Mutating a nanobody against an OmpA/MotB family protein

The target was an OmpA/MotB family protein from Hyphomicrobiales, possibly a single domain of it. The binding site lay where a beta strand runs beside a largely hydrophobic helical surface, bordered by loops. All structures and outcomes described here were computed from models of the interface, and none was measured.

Target sequence: MFREGSKYPYEATRRLLAKMAPILARLPNRIHVTGHTTGGQRTASTPYSTWNLSADRANVVRHILSEYGVPHDQFFGVTGKADIEPLFPNDPNLIANRRVEILLMAEAPPLPPSLSP

Starting nanobody sequence: QVQLVESGGGLVQAGGSLRLSCAASGRTSSIASMGWFRQAQGKEREFVATISRIVGNTYYTNSVKGRFTISRDDATNTVYLQMNSLKPEDTAIYYCAADRTIIIDFDGFSMRVDYWGQGTQVTVSS

The predicted pose of the binder on its target:
């Protein structure tokens, strides 16, 4: 999906997101997009941290979903987690830990009626 | 709060077929995918199959490819596992599973399971 060290997805992944976006847009759920990296990233001469990379991956995915129809107000948030939440904790360098997660949130609670005189 | 209820397990001879069902109820709008895991006596629970609610993609563990088919009925929030050409090695408790998270760029087939069913026994006699 993502090259090592890159926030931009491969073209096949972009096409998958384009297919998903109109389907997601019809759901009543808000969505939260979270990015992750593999463990053990060593970048002695690279100032761009895994926190930056994971957040940027999440935001690139959010942007693609928005381009293909997910409305602005359907997004609840965008989060980078670096390598602190591996999918496979006992094997932190597995490529499967390099991922973006899209969480389908529960329906929002009703707004308070305080703005309705 | 989602409840998953499996049905369709039982005893079958090797080479036979069974169809498992899993009905989801409660706040099912948050379900991103549903699938099946199984646990043989004395073994760890293992992934069998999953189906995405969003795009309909399916994934299978290698030992069941070509024999098992997962499908979904959106109107009833039910998934099915059609198990053909059953072998004694398929004997296990089969658990329905659901998650709320779509994982992008995940090359495997593991789910981050948020909800489990109680399980249904499948026994394949030789």
């Amino acid at each position: 999906m993502f090259r090592e060290g890159s926030k931009y997805p491969y073209e096949a992944t972009r096409r998958l997101l384009a297919k998903m976006a109109p389907i997601l847009a019809r759901l009543p759920n808000r969505i939260h997009v979270t990015g992750h990296t593999t463990g053990g990233q060593r970048t002695a001469s690279t100032p761009y941290s895994t926190w930056n990379l994971s957040a940027d991956r999440a935001n690139v995915v959010r942007h693609i979903l928005s381009e293909y129809g997910v409305p602005h107000d359907q997004f609840f948030g965008v989060t980078g987690k670096a390598d602190i939440e591996p999918l496979f904790p006992n094997d932190p360098n597995l490529i499967a830990n390099r991922r973006v997660e899209i969480l389908l949130m529960a329906e929002a609670p009703p707004l308070p009626p305080s703005l309705s005189p | 709060q989602v409840q998953l209820v499996e049905s369709g397990g039982g005893l079958v001879q090797a080479g036979g077929s069974l169809r498992l069902s899993c009905a989801a109820s409660g706040r099912t709008s948050s379900i991103a995918s549903m699938g099946w895991f199984r646990q043989a006596q004395g073994k760890e629970r293992e992934f069998v199959a999953t189906i995405s609610r969003i795009v309909g993609n399916t994934y299978y563990t290698n030992s069941v490819k070509g024999r098992f088919t997962i499908s979904r009925d959106d109107a009833t929030n039910t998934v099915y596992l059609q198990m053909n050409s059953l072998k004694p090695e398929d004997t296990a408790i089969y658990y329905c599973a659901a998650d709320r998270t779509i994982i992008i760029d995940f090359d495997g087939f593991s789910m981050r399971v948020d909800y489990w069913g109680q399980g249904t026994q499948v026994t394949v006699s030789s």

Residues are numbered sequentially along each chain, without an antibody numbering scheme. In the starting model, the nanobody's third binding loop, CDR3, lay along the target's strand. Binder Arg100, Ile102 and Ile104 formed backbone hydrogen bonds with target Leu104, Ile102 and Val100, respectively. From CDR2, Ile54 and Val55 covered the target's helical surface around Met20. Each variant was built on the template, meaning the best design so far, and compared with it.

The first variant changed isoleucine 103 to tryptophan in CDR3, which the model estimated would diminish binding. The isoleucine had rested against target Leu87 and Arg99. Tryptophan kept those contacts and reached target Glu101, while binder Arg112 lost its close packing with that glutamate. The bulky ring may have crowded its neighbor, and the starting design remained the template.

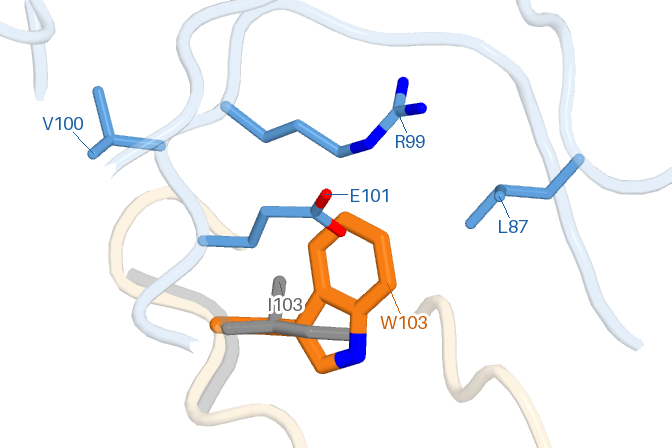
Isoleucine 103 to tryptophan, with the old side chain in gray, the new one in orange, and target Leu87, Arg99, Val100 and Glu101 in blue. Each close-up shows one of several predicted models, with close polar atoms joined by dashes; some don't hold up in repeat predictions, and the text doesn't count them.

For aspartate 105 to glycine, also in CDR3, the predicted direction of binding was upward. Aspartate had lain against target Met1 and Phe2 and hydrogen bonded to their backbone, whereas glycine only grazed target Met1 and Arg98. Lost contacts cannot explain a gain. Glycine can adopt backbone angles that other residues find costly, so it may have eased the loop's exit from the strand pairing. This variant became the template.

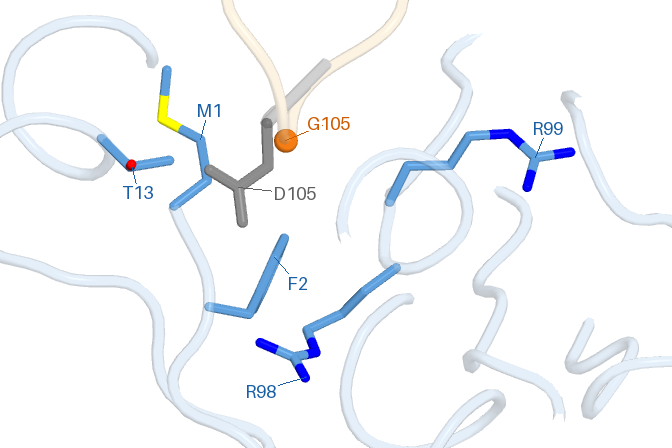
Aspartate 105 to glycine, shown with target Met1, Phe2, Arg98 and Arg99.

With isoleucine 104 to leucine, phenylalanine 106 to glutamate and arginine 112 to leucine included together in CDR3, the nanobody was expected to outbind the template. Leu104 kept the backbone bond to target Val100 and the hydrophobic contacts with Leu17, Val100 and Ile102, while exchanging target Met20 for Met1 and Val61. Glu106 retained the phenylalanine's contact with target Ala96 but not those with Leu87 and Phe88. Replacing Arg112 removed both a salt bridge to target Glu101 and a like-charge approach to Arg99, and the new leucine met target Leu87, which binder Ile103 no longer touched.

A better hydrophobic fit or relief of charge repulsion could have contributed, but no mutation could be credited individually. All three were carried into the template.

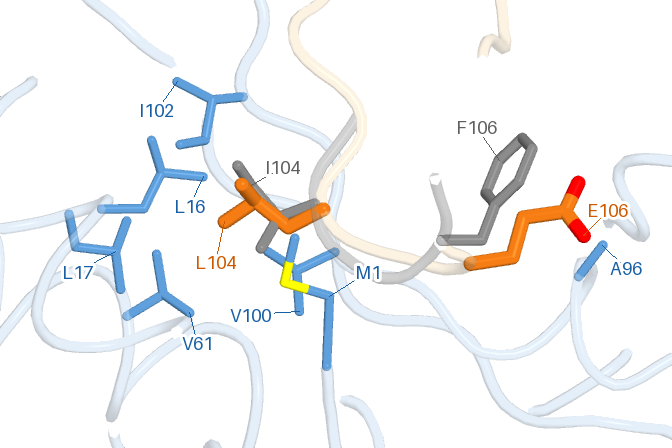
Isoleucine 104 to leucine and phenylalanine 106 to glutamate, shown with target Met1, Leu17, Val61, Ala96, Val100 and Ile102.

Engineered into this template, isoleucine 103 to valine was predicted to loosen binding. Valine still touched target Arg99, but the neighboring binder Leu104 lost contact with target Met1. Since both a larger and a smaller residue had fared worse here, isoleucine seemed to be about the right size. It was retained.

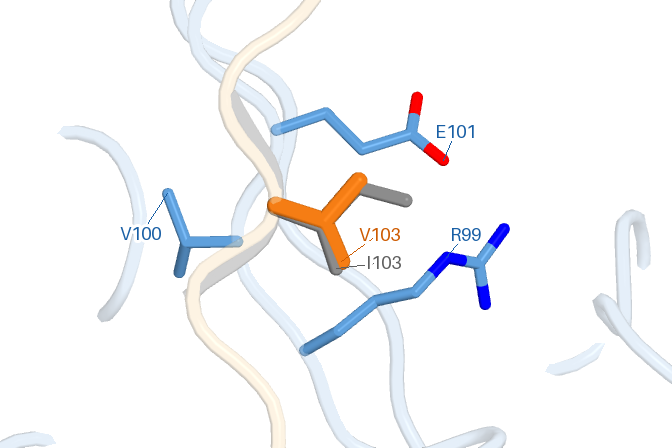
Isoleucine 103 to valine beside target Arg99, Val100 and Glu101.

The next variant returned glycine 105 to aspartate, and the model estimated that this diminished binding. Aspartate brushed target Met1, Leu87, Ala96, Arg98 and Arg99 without recovering its original hydrogen bonds. Even with arginines nearby, its negative charge found no firm partner. Glycine, now favored over aspartate in two backgrounds, stayed.

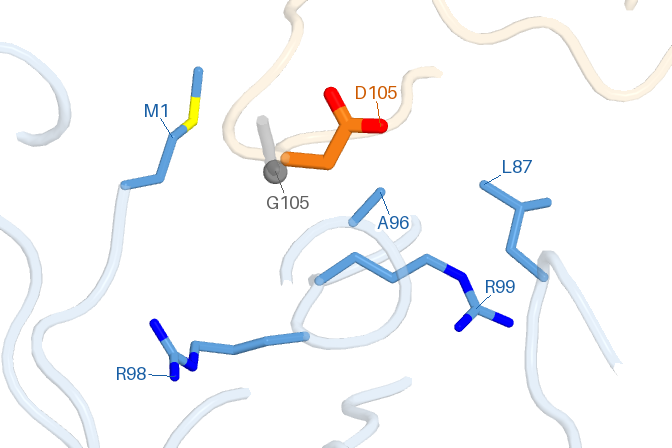
Glycine 105 to aspartate among target Met1, Leu87, Ala96, Arg98 and Arg99.

For methionine 111 to phenylalanine in CDR3, predicted binding moved sharply downward. Neither residue made a steady contact with the target, so the contacts offered no explanation. A rigid ring in place of a flexible chain might have disturbed the loop's own shape. The template kept methionine.

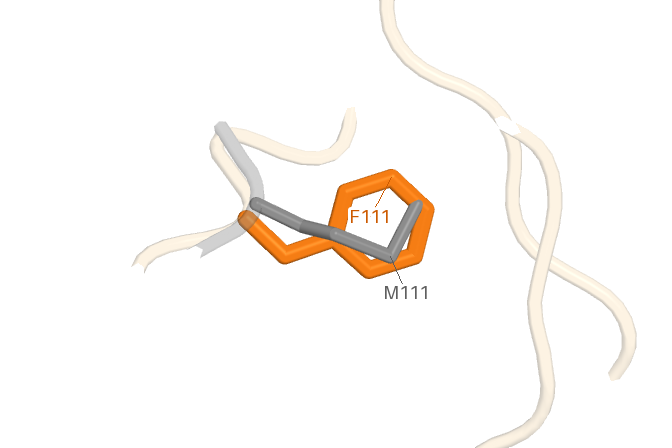
Methionine 111 to phenylalanine, with no target residue close enough to be drawn.

Carrying serine 30 to threonine in CDR1, the nanobody was expected to underperform the template. Serine had formed a hydrogen bond with target Asn29, whereas threonine leaned against target Ala106 instead. Both have a hydroxyl, but threonine's extra methyl group may have turned it away from its partner. The mutation was not kept.

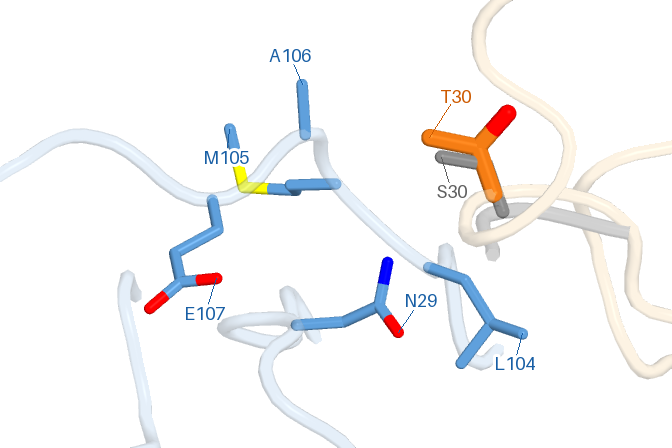
Serine 30 to threonine near target Asn29 and Ala106.

Introduced together, serine 30 to threonine, isoleucine 103 to valine and phenylalanine 109 to leucine were predicted to loosen binding greatly. Thr30 again traded target Asn29 for Ala106, although binder Ser29 gained a backbone hydrogen bond with Asn29. Val103 stayed against target Arg99, and binder Val55 lost target Lys19. Position 109 in CDR3 had no steady target contact with either side chain. The first two mutations had each been unfavorable alone, leaving the share of the third unknown, and the template stood.

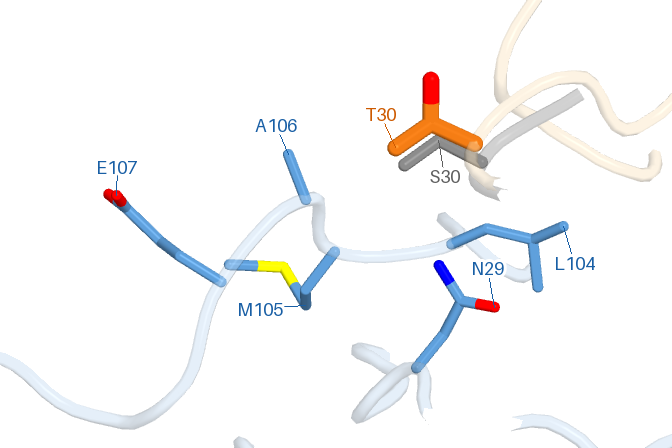
Serine 30 to threonine, one mutation of this variant, with target Asn29, Leu104 and Ala106.

Another variant combined serine 30 to threonine, glycine 105 to threonine and phenylalanine 109 to leucine, and the model estimated much weaker binding. Thr30 lost the bond to target Asn29 and made only glancing contacts, while Leu109 had no stable partner on the target. Thr105 gained a hydrogen bond to the backbone of target Ala96, a reminder that a new bond need not improve a design overall. None of these mutations was adopted.

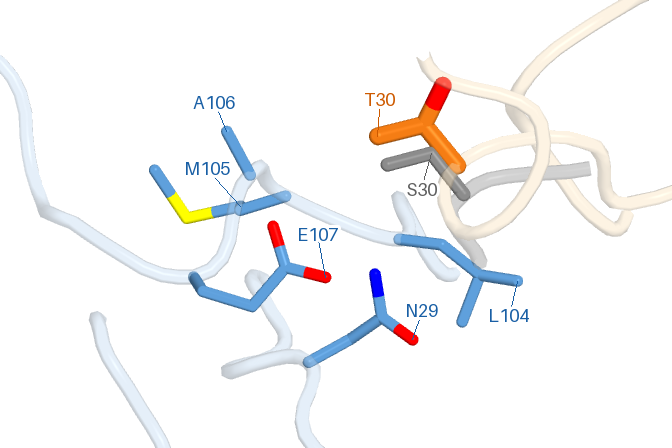
Serine 30 to threonine, shown with target Asn29, Leu104, Met105 and Ala106.

For arginine 100 to glutamate in CDR3, the predicted trend in binding was steeply downward. The backbone bond to target Leu104 survived, but the contact with target Leu103 disappeared. Arginine's long aliphatic stem can cover a hydrophobic neighbor, which the shorter glutamate apparently could not do. Reversing the charge may also have mattered, with target Glu101 on the same strand. Arginine was retained.

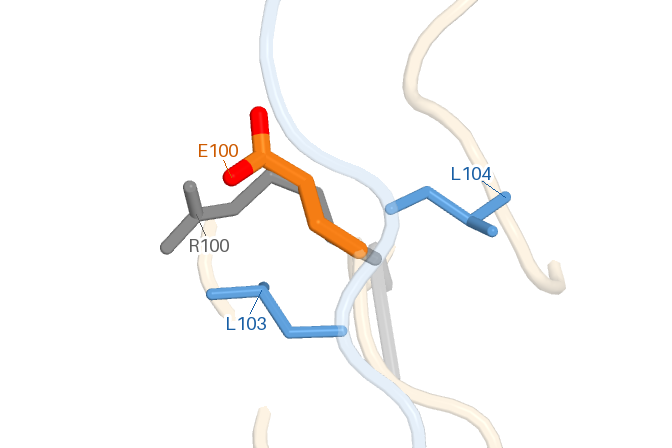
Arginine 100 to glutamate beside target Leu103 and Leu104.

With glycine 105 to tyrosine included, the nanobody was expected to bind less well than the template. Tyrosine settled against target Ala96 and Arg99, where glycine had made only faint contacts. The added surface did not pay off, consistent with the idea that this position benefited from backbone freedom. Glycine stayed.

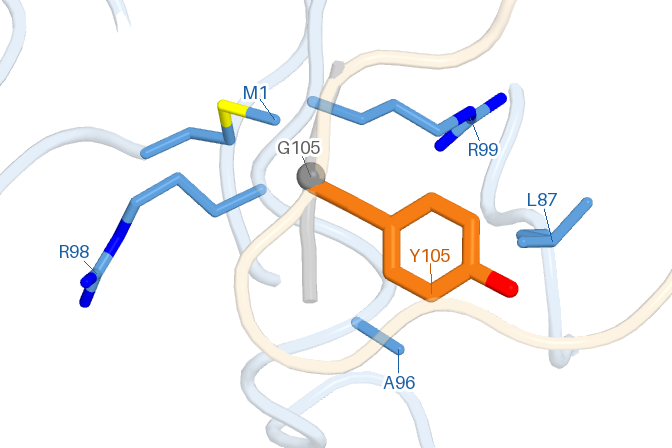
Glycine 105 to tyrosine, shown with target Ala96, Arg98 and Arg99.

Built into the template together, serine 30 to threonine, glycine 105 to threonine and methionine 111 to phenylalanine loosened predicted binding considerably. Thr30 shifted to target Ala106 as binder Ser29 picked up Asn29. Thr105 only skimmed the target, and Phe111 had no steady contact. Binder Leu104 lost target Leu17 and Val61, and Val55 lost target Lys19, suggesting a poorer seat against the helices. The mutation at 111 had caused a large drop alone and may have accounted for much of this one. The variant was set aside.

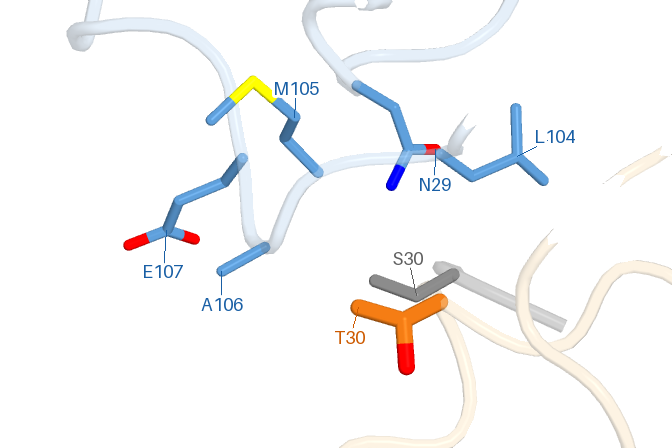
Serine 30 to threonine with target Asn29, Ala106 and Glu107.

When serine 52 to histidine in CDR2 was joined with isoleucine 103 to valine and glycine 105 to threonine, the model estimated greatly diminished binding. Neither residue at 52 steadily touched the target. Val103 and Thr105 both lay against target Arg99, and binder Ser29 gained a bond to target Asn29. However, binder Ile102 lost its packing with target Ile102, and binder Leu104 lost its packing with target Val61 and Val100. This thinning of the hydrophobic core probably mattered, though it could not be traced to one mutation. The template was unchanged.

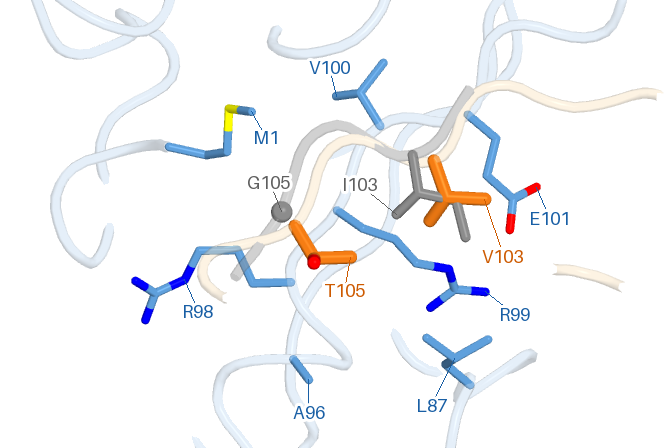
Isoleucine 103 to valine and glycine 105 to threonine near target Ala96, Arg99 and Glu101.

For leucine 104 to asparagine, predicted binding fell steeply. Leucine had sat among target Met1, Leu17, Val61, Val100 and Ile102. The variant could not be placed on the target with confidence, so its contacts were unknown. Asparagine is similar in size, but its polar amide would probably find few hydrogen bonding partners in such an oily pocket. Leucine was kept.

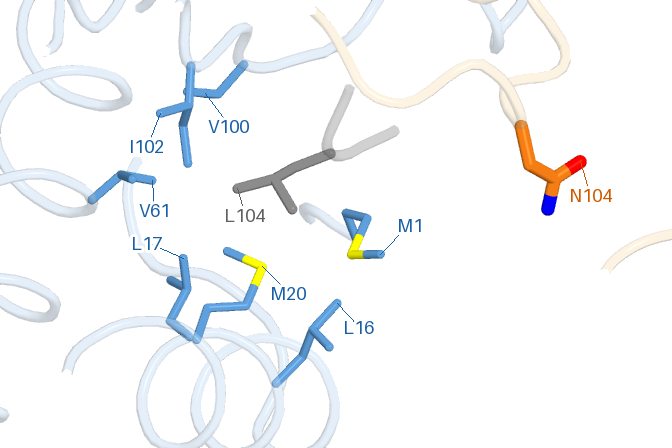
Leucine 104 to asparagine, laid onto the earlier design's pose, with target Leu17, Val61, Val100 and Ile102.

With serine 30 to threonine, glycine 105 to threonine and valine 113 to proline included, the nanobody was expected to fall far short of the template. Thr30 moved from target Asn29 to Ala106, Thr105 made only light contacts, and position 113 in CDR3 had no steady ones before or after. Binder Glu106 and Phe109 newly reached target Met1 and Leu16, respectively, but binder Leu104 lost its packing with target Leu17, Val61 and Val100. Threonine and proline both restrict the backbone and may have reshaped the loop at the pocket's expense. These mutations were dropped.

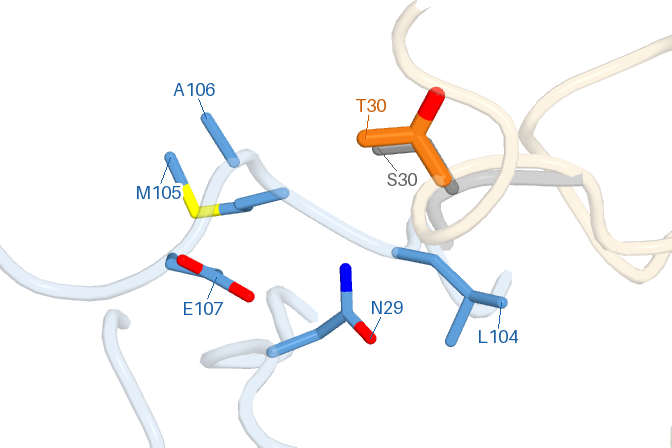
Serine 30 to threonine beside target Asn29, Met105 and Ala106.

Engineered in together, serine 30 to threonine, isoleucine 103 to valine and aspartate 107 to glycine were predicted to loosen binding. Thr30 again exchanged target Asn29 for Ala106, and Val103 remained against target Arg99. Position 107 in CDR3 made no steady target contact in either form. The decline was milder than when the same first two mutations accompanied leucine at 109, hinting that the third mutation mattered, but the template still prevailed.

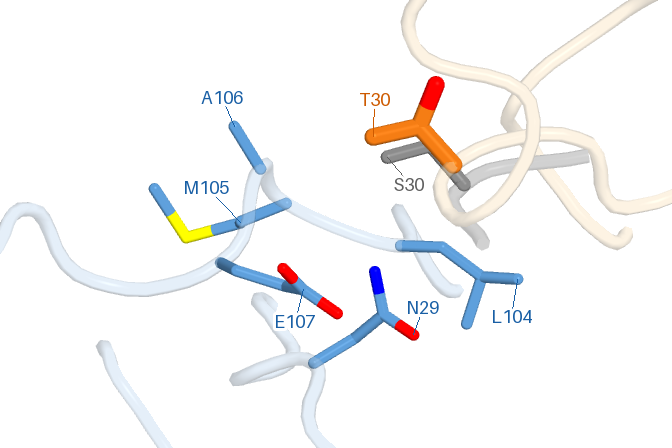
Serine 30 to threonine, drawn with target Asn29, Leu104 and Ala106.

The best design overall therefore carried isoleucine 104 to leucine, aspartate 105 to glycine, phenylalanine 106 to glutamate and arginine 112 to leucine. It was predicted to bind better than the starting nanobody, with moderate confidence in its modelled interface.

Final nanobody sequence: QVQLVESGGGLVQAGGSLRLSCAASGRTSSIASMGWFRQAQGKEREFVATISRIVGNTYYTNSVKGRFTISRDDATNTVYLQMNSLKPEDTAIYYCAADRTIILGEDGFSMLVDYWGQGTQVTVSS

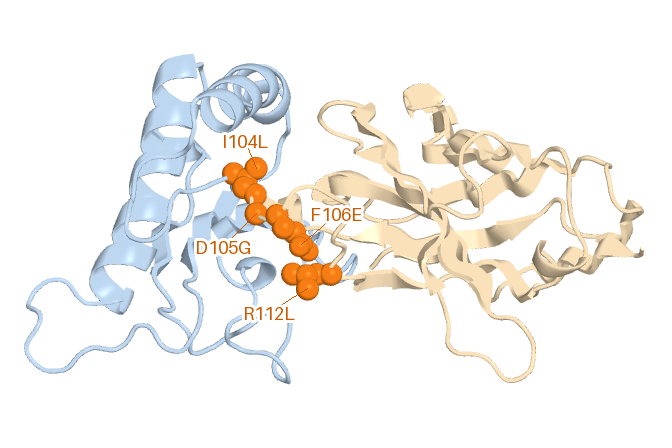
The whole final complex, with the target in pale blue, the binder in pale orange, and side chains that differ from the start as orange spheres.

For this target, the predictions favored a CDR3 that paired with the target's strand through binder positions 100, 102 and 104 and filled the adjoining hydrophobic surface. Position 104 called for an aliphatic side chain such as leucine, position 103 for a mid-sized isoleucine, position 100 for arginine reaching over target Leu103, and position 105 for glycine. Binder Ile54, Val55 and Ile102 supplied hydrophobic cover around target Met20, though they were never varied, and Ser30 offered a small hydroxyl to target Asn29. Glu106 and Leu112 were supported only in combination with Leu104.

The predictions argued against a polar residue in the pocket at 104, glutamate at 100, tryptophan or valine at 103, added side chains at 105, and threonine at 30. They also favored keeping Met111, even though it made no steady contact with the target.